# Editing a minibinder against a Cytophagaceae DUF4160 domain-containing protein

Target sequence: MPTIFRKQGWRVFFYSNEGNEQMHIHAIKGETEVKYWISQKLNMISYANSFNLKPMQQREIEELLIEQLPRIIKTWNNYFNFYQ

Starting minibinder: NEEEPSKKEKAELKEIEAGIEKLSEKPLKESESGKKRKEEKKYRDVVLMFLRNKAIQFKLSKSKKERKELLELMRSLLKLGEYKEIYEALKSQ

Folding the sequences together gives this model.
């Protein structure tokens, strides 16, 4: 599970075996888990699913992901595009 | 220029955010069938998430040029006024 970054108690990562799926990340903080789809074309994130995510936490993680979006896209592409 | 949003730009963002909220309060098109209602819900979800993403990008951007481009984009999309039309505009990019 490559970690992309840790910030504000969140760990943002992806699974190494999911490179054939649409670009996405998982984020965890305590008992909270959330998944977001990433569109490089539209330069945006899209909510996928979560466990124990409160509205304030959702706002917090969405702002972090958008702030770090260039890093997320670069990390995913460097990791999986290595096979190509 | 690397700079934080100005007072004017913050006011422009508040207008955009109000426009997004007003769009979100619009009832889904009167549905004749469940399939059409599901399609309209999809359009709404994609459109609102896109606009919210761009509003956050505007708030966090340190580039005046980028903020101007984001503002023009969000305004042009909100002017369309309908989820499906906005969705189609996004697809054509």
């Amino acid at each position: 599970m490559p970690t992309i970054f840790r910030k504000q108690g969140w760990r943002v990562f992806f699974y190494s075996n999911e490179g054939n799926e649409q670009m996405h990340i998982h984020a965890i903080k305590g008992e909270t888990e959330v998944k977001y789809w990433i569109s490089q074309k539209l330069n945006m994130i899209s909510y996928a699913n979560s466990f124990n995510l409160k509205p304030m936490q959702q706002r917090e993680i969405e702002e972090l992901l958008i702030e770090q979006l260039p890093r997320i896209i670069k990390t995913w592409n460097n990791y999986f595009n290595f096979y190509q | 220029n690397e700079e934080e949003p100005s007072k004017k730009e913050k006011a422009e963002l508040k207008e955009i955010e109000a426009g997004i909220e007003k769009l979100s309060e619009k009832p889904l098109k009167e549905s004749e069938s469940g399939k059409k209602r599901k399609e309209e819900k999809k359009y709404r979800d994609v459109v609102l998430m896109f606009l919210r993403n761009k509003a956050i990008q505007f708030k966090l951007s340190k580039s005046k040029k980028e903020r101007k481009e984001l503002l023009e984009l969000m305004r042009s999309l909100l002017k369309l006024g309908e989820y499906k039309e906005i969705y189609e505009a996004l697809k054509s990019q």

All structures and outcomes below were computed predictions, and none was confirmed by experiment.

## The middle of binder helix 2

Round 1 made the edit Asn53→Val in the binder's second helix, where the asparagine lay against target Met44 and Ile66 and hydrogen-bonded to the backbone of Ile45. The result was a large predicted gain, and the variant became the current lead. Valine kept the nonpolar contacts without the hydrogen bond, suggesting that this patch suited a compact hydrophobic side chain. Shifts nearby may also have contributed: binder Arg52 gained salt bridges to target Glu62 and Glu63, while binder Ile56 and Lys59 left Glu63 and binder Gln57 left Ile66.

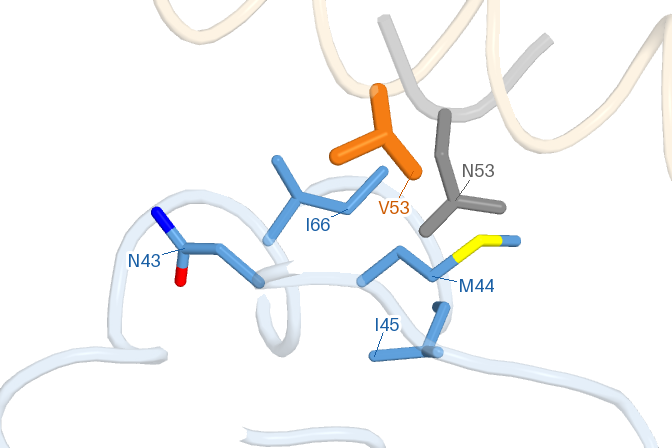
Asn53→Val, with the old side chain in gray, the new one in orange, and target Asn43, Met44, Ile45 and Ile66 in blue. Each close-up shows one of several predicted models, with close polar atoms joined by dashes; only those that persist from model to model count as bonds in the text.

Round 2 tried Lys54→His, replacing a lysine that hydrogen-bonded to the backbone of target Leu42 and Asn43. The variant scored below the current lead. Histidine touched and hydrogen-bonded to Asn43, but the backbone bonds from binder positions 54 and 57 disappeared, as did the bridge from Arg52 to target Glu63. The shorter ring probably could not reach where the lysine's amine had.

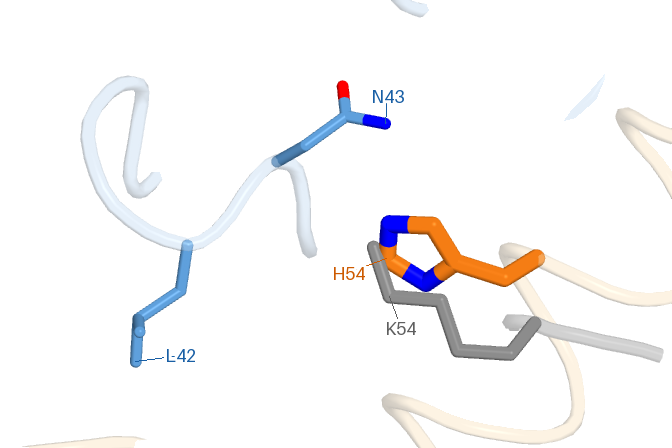
Lys54→His beside target Leu42 and Asn43.

In round 3, Arg52→Glu reversed the charge of the residue paired with target Glu62 and Glu63. Predicted binding was far weaker. The binder could not be placed reliably, plausibly because the salt bridges had given way to repulsion between acidic groups.

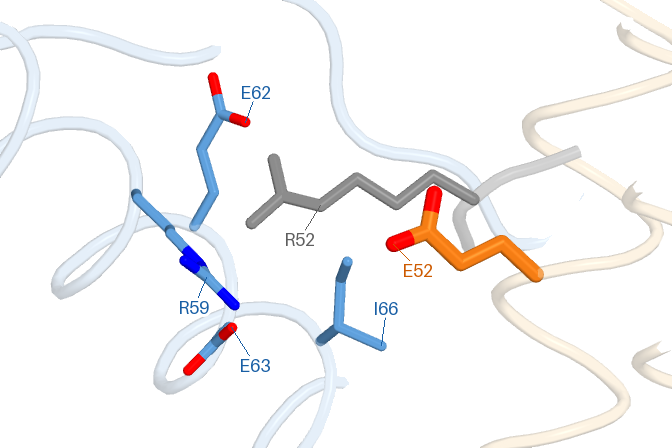
Arg52→Glu with target Arg59, Glu62, Glu63 and Ile66.

## Earlier turns of helix 2 and the binder's C-terminus

Round 4 introduced Lys41→Glu in binder helix 2, at a position with no consistent target contact. The variant scored about level with the current lead and was not kept. Glutamate found no partner either, which probably explained the tolerance.

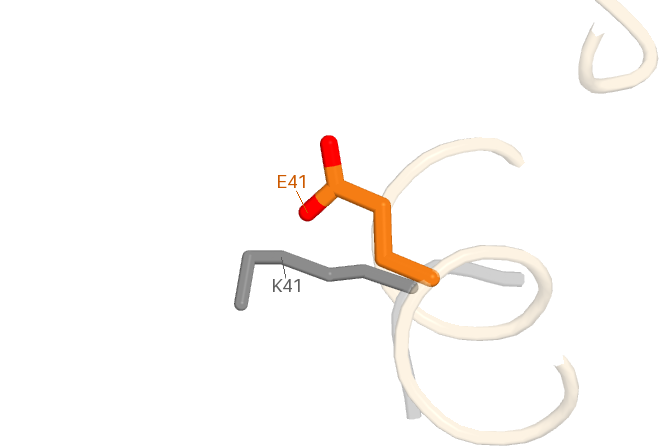
Binder Lys41→Glu, with no target residue near enough to draw.

Round 5 changed the binder's last residue, which rested on target Leu42, through Gln93→Met. Predicted binding was essentially unchanged, so glutamine stayed. Methionine also touched Leu42, and its backbone hydrogen-bonded to target Lys41. Contacts at a presumably mobile chain end may have counted for little.

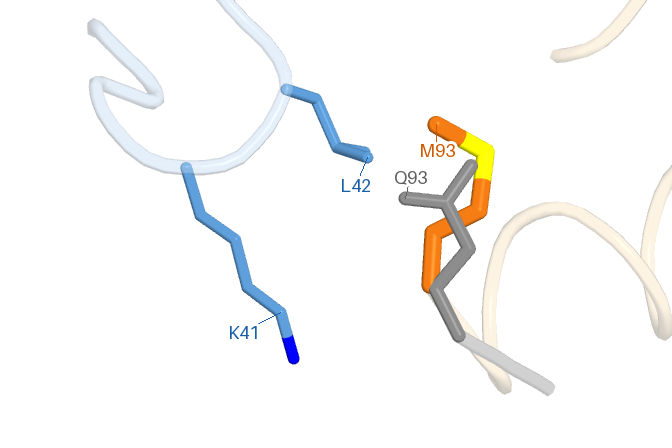
Gln93→Met near target Lys41 and Leu42.

Round 6 tested Val46→Phe in helix 2, where valine only grazed target Met44. This design was predicted to bind better and became the current lead, now carrying Asn53→Val + Val46→Phe. The phenyl ring lay against both Leu42 and Met44 of the target, apparently covering hydrophobic surface that valine was too short to reach.

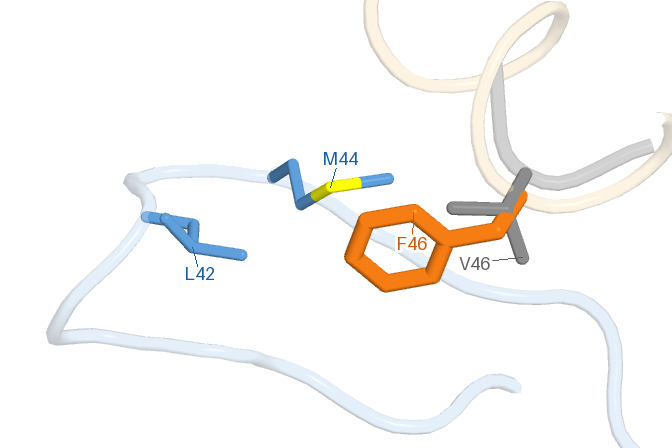
Val46→Phe beside target Leu42 and Met44.

## The central contacts and binder helix 3

In round 7, Val53→Asn restored the original residue where valine sat against target Met44 and Ile66. A large predicted loss followed. Asparagine recovered its bond to the target's Ile45 backbone and kept Met44, but no longer touched Ile66. As in round 1, nonpolar packing here seemed worth more than the hydrogen bond, perhaps because burying an amide means stripping away its water.

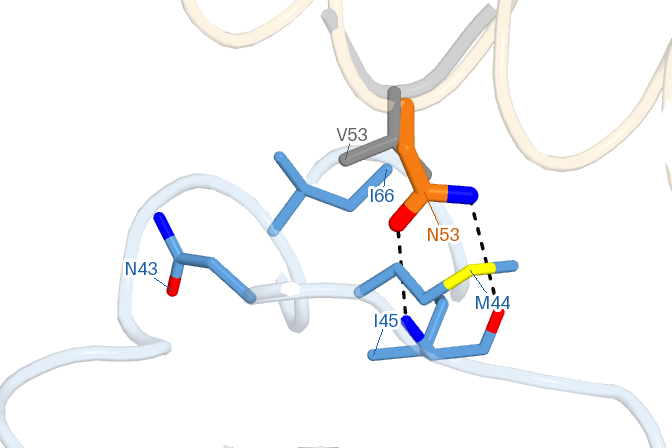
Val53→Asn among target Asn43, Met44, Ile45 and Ile66.

Round 8 made Arg75→Glu in helix 3, where arginine had no lasting contact with the target. The variant scored far below the current lead. Glutamate had no such contact either, so the contacts did not explain the result.

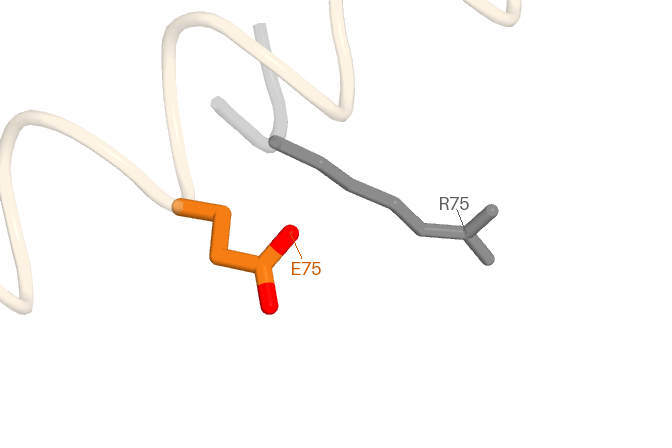
Arg75→Glu, with the old binder laid onto the new pose and no target residue close enough to show.

Round 9 applied Lys54→Thr to the lysine bonded to the backbone of target Leu42 and Asn43. Predicted binding fell sharply. No dependable bound arrangement emerged; threonine can donate a hydrogen bond, but it was probably too short to span the gap.

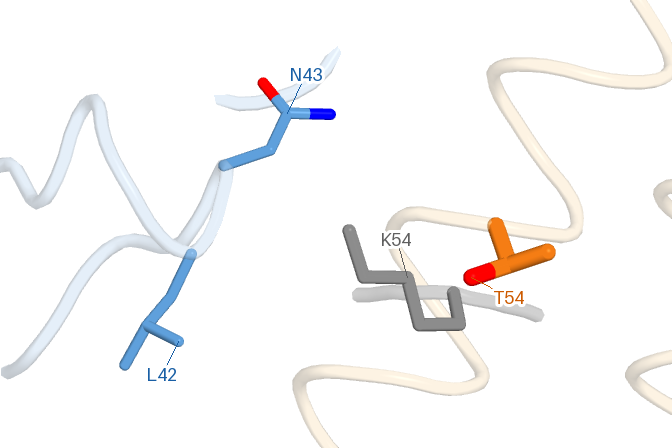
Lys54→Thr near target Leu42 and Asn43.

Round 10 tried Arg52→Met. In the current lead, this arginine formed a salt bridge with target Glu62 and sat close to the like-charged target Arg59. The edit brought a large predicted loss and left the binder's placement uncertain. Because methionine is long but neutral, the positive charge seemed to matter despite the neighboring Arg59.

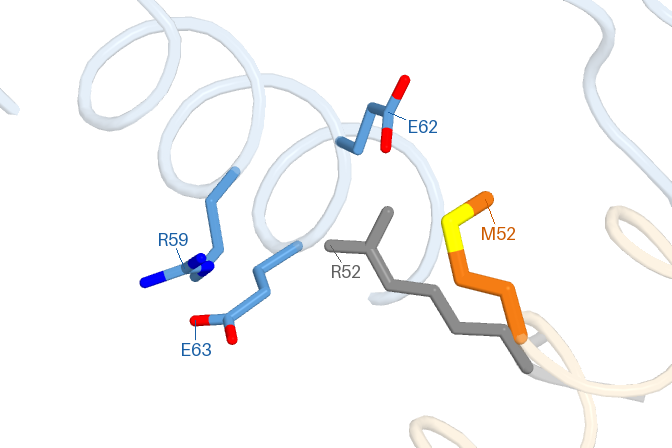
Arg52→Met with target Arg59, Glu62 and Glu63.

Round 11, Lys54→Tyr, put an aromatic residue in place of the lysine that reached the target backbone at Leu42 and Asn43. The design was predicted to bind far worse. Its docking was unresolved, but a bulky, rigid ring was presumably a poor substitute for a flexible chain ending in an amine.

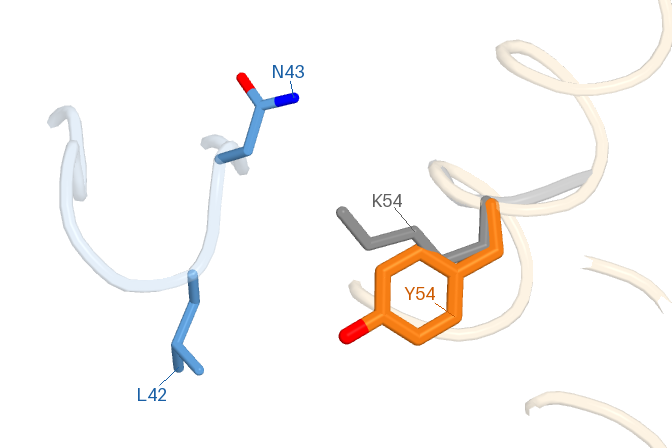
Lys54→Tyr, laid onto the earlier design's pose, beside target Leu42 and Asn43.

In round 12, Gln57→Leu replaced a helix 2 glutamine that hydrogen-bonded to the backbone of target Asn43. Predicted binding was much weaker, and no trustworthy complex was obtained. Leucine is similar in size but has no polar group, so the missing hydrogen bond was a likely cause.

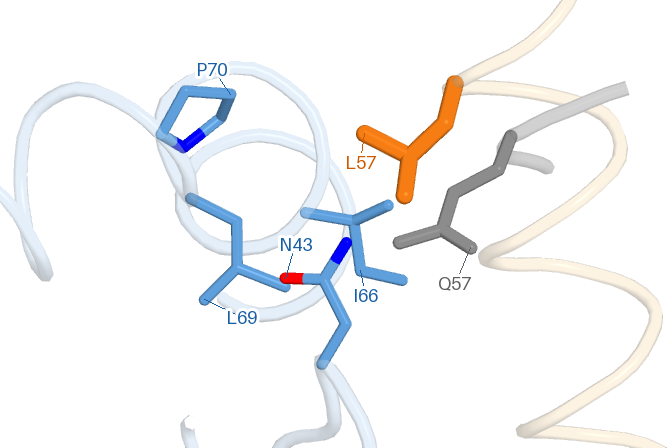
Gln57→Leu with target Asn43, Ile66, Leu69 and Pro70.

Round 13 tested Lys54→Leu, again at the residue bonded to the target's Leu42 and Asn43 backbone. It scored far below the current lead. Leucine made no stable contact, and its neighbors loosened too: binder Phe50 left target Leu42, Val53 left target Met44, and Gln57 lost its backbone bond. The lysine's bonds therefore appeared to help position this whole stretch of helix.

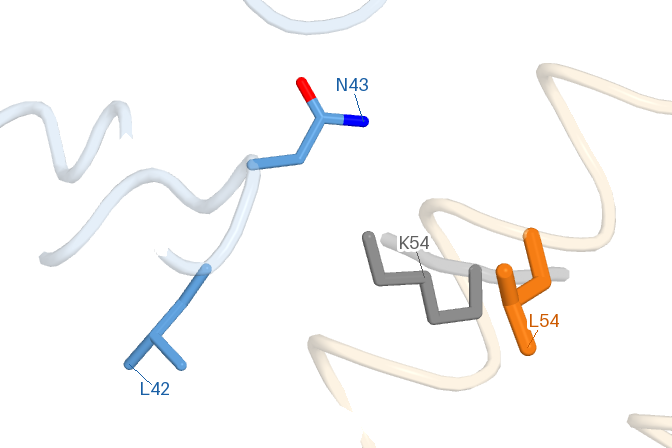
Lys54→Leu near target Leu42 and Asn43.

Round 14 made Val53→Lys where valine met target Met44 and Ile66. The predicted loss was large. The binder had no well-defined position, consistent with a long, charged side chain fitting poorly against a snug nonpolar patch.

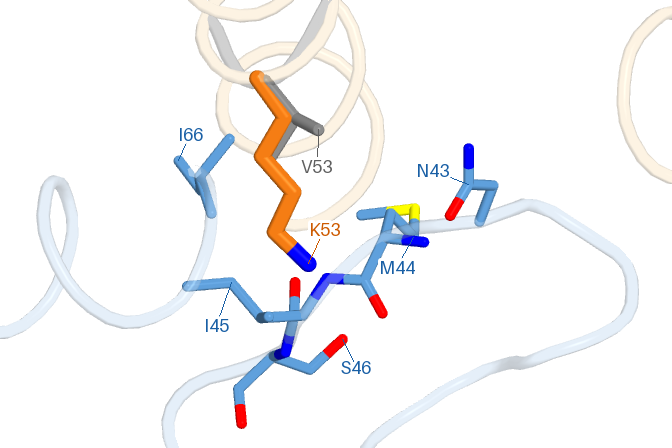
Val53→Lys, laid onto the earlier design's pose, with target Asn43, Met44, Ile45, Ser46 and Ile66.

Round 15 moved a helical turn along with Ile56→Lys, replacing an isoleucine that leaned on target Ile66. The variant was predicted to bind worse. Lysine still touched Ile66 and added a salt bridge to target Glu63, while binder Arg52 was no longer close to target Arg59. These seemingly favorable changes did not account for the loss, though isoleucine may have provided better nonpolar cover.

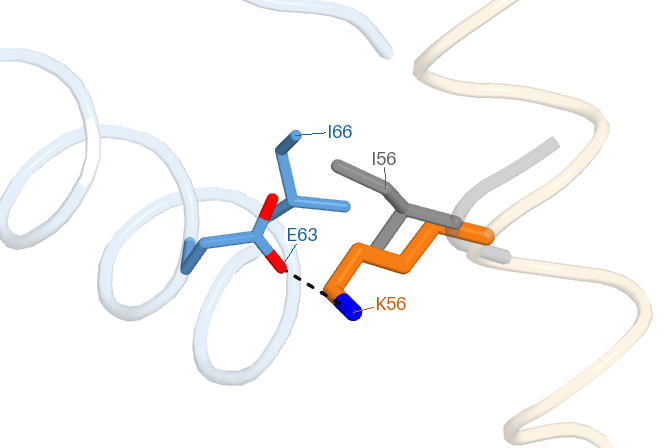
Ile56→Lys beside target Glu63 and Ile66.

## The binder's N-terminus and the contact face of helix 2

Round 16 introduced Pro5→Ile in the binder's opening loop, where proline had no regular target partner. Predicted binding hardly moved, and the edit was dropped. Isoleucine likewise made no persistent contact, probably being too distant to matter.

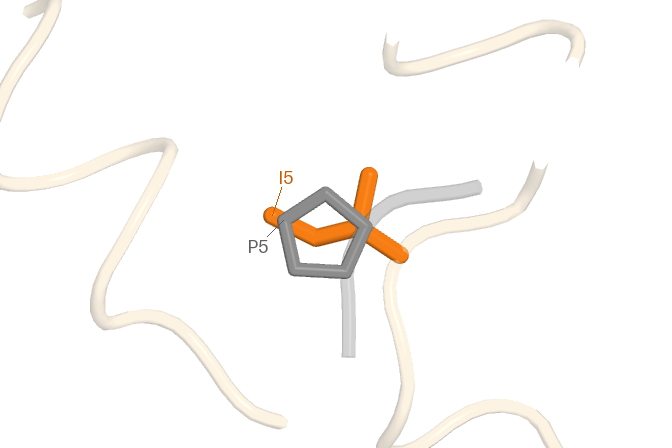
Pro5→Ile, with no target residue within drawing range.

In round 17, Phe50→Pro replaced a ring that rested on target Leu42 and Met44. The result was a large predicted loss, with no reliable binding geometry. Proline removed the aromatic surface and probably distorted helix 2 as well, and this edit could not separate those effects.

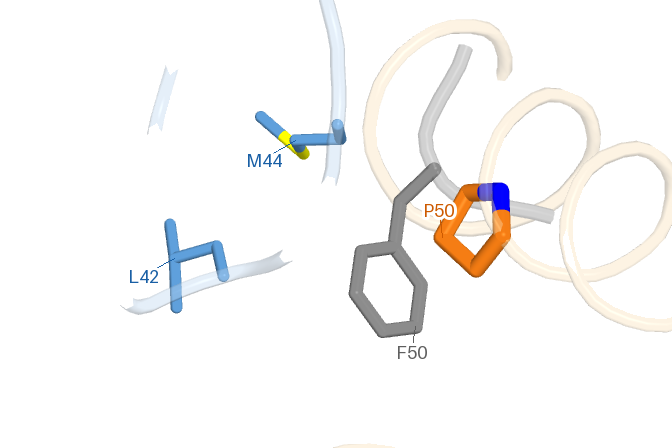
Phe50→Pro near target Leu42 and Met44.

Round 18 tried Phe46→Glu at the other ring covering target Leu42 and Met44. The variant scored far below the current lead. Glutamate did not engage the target, binder Met49 lost Met44, and binder Phe50 lost Leu42, although binder Lys54 now touched Met44. The order of phenylalanine, valine and glutamate suggested a preference for a large nonpolar side chain here.

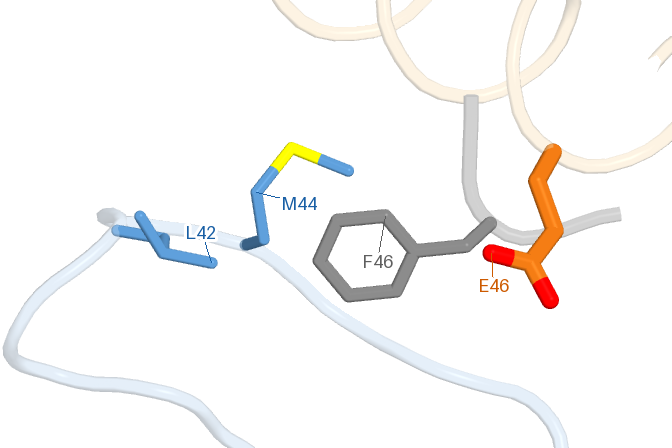
Phe46→Glu beside target Leu42 and Met44.

Round 19 applied Arg52→Ile to the arginine that paired with target Glu62 near target Arg59. Predicted binding was far weaker. Isoleucine held no consistent contact with the target. Like glutamate and methionine, it could not form the salt bridge to Glu62, the likeliest shared reason for these losses.

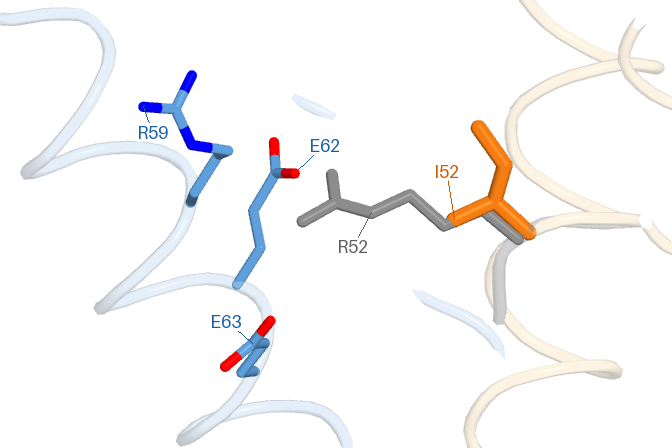
Arg52→Ile with target Arg59, Glu62 and Glu63.

## The whole interface

The best design was the lead from round 6, carrying Asn53→Val + Val46→Phe. It was predicted to bind far better than the starting minibinder, and its interface was modelled with confidence.

Final sequence: NEEEPSKKEKAELKEIEAGIEKLSEKPLKESESGKKRKEEKKYRDFVLMFLRVKAIQFKLSKSKKERKELLELMRSLLKLGEYKEIYEALKSQ

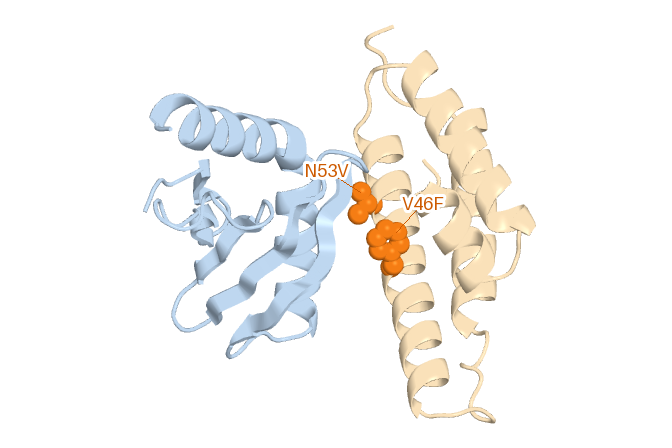
The final complex, with the target in pale blue, the binder in pale orange, and side chains that differ from the start as orange spheres.

The predictions favored a helix presenting a hydrophobic face to target Leu42, Met44 and Ile66. On the binder, that meant large nonpolar rings at 46 and 50, a compact valine at 53 and isoleucine at 56. Binder Met49 and Leu60 also touched the target, but were never varied.

Around that face, the predictions favored specific polar residues on the binder: Arg52 to pair with target Glu62, Lys54 to reach the backbone of target Leu42 and Asn43, and Gln57 to bond to the Asn43 backbone. Every replacement tried at these positions weakened predicted binding. The predictions also disfavored polar or charged residues on the hydrophobic face, even when they added a hydrogen bond or salt bridge, along with proline at 50 and, for unexplained reasons, glutamate at 75.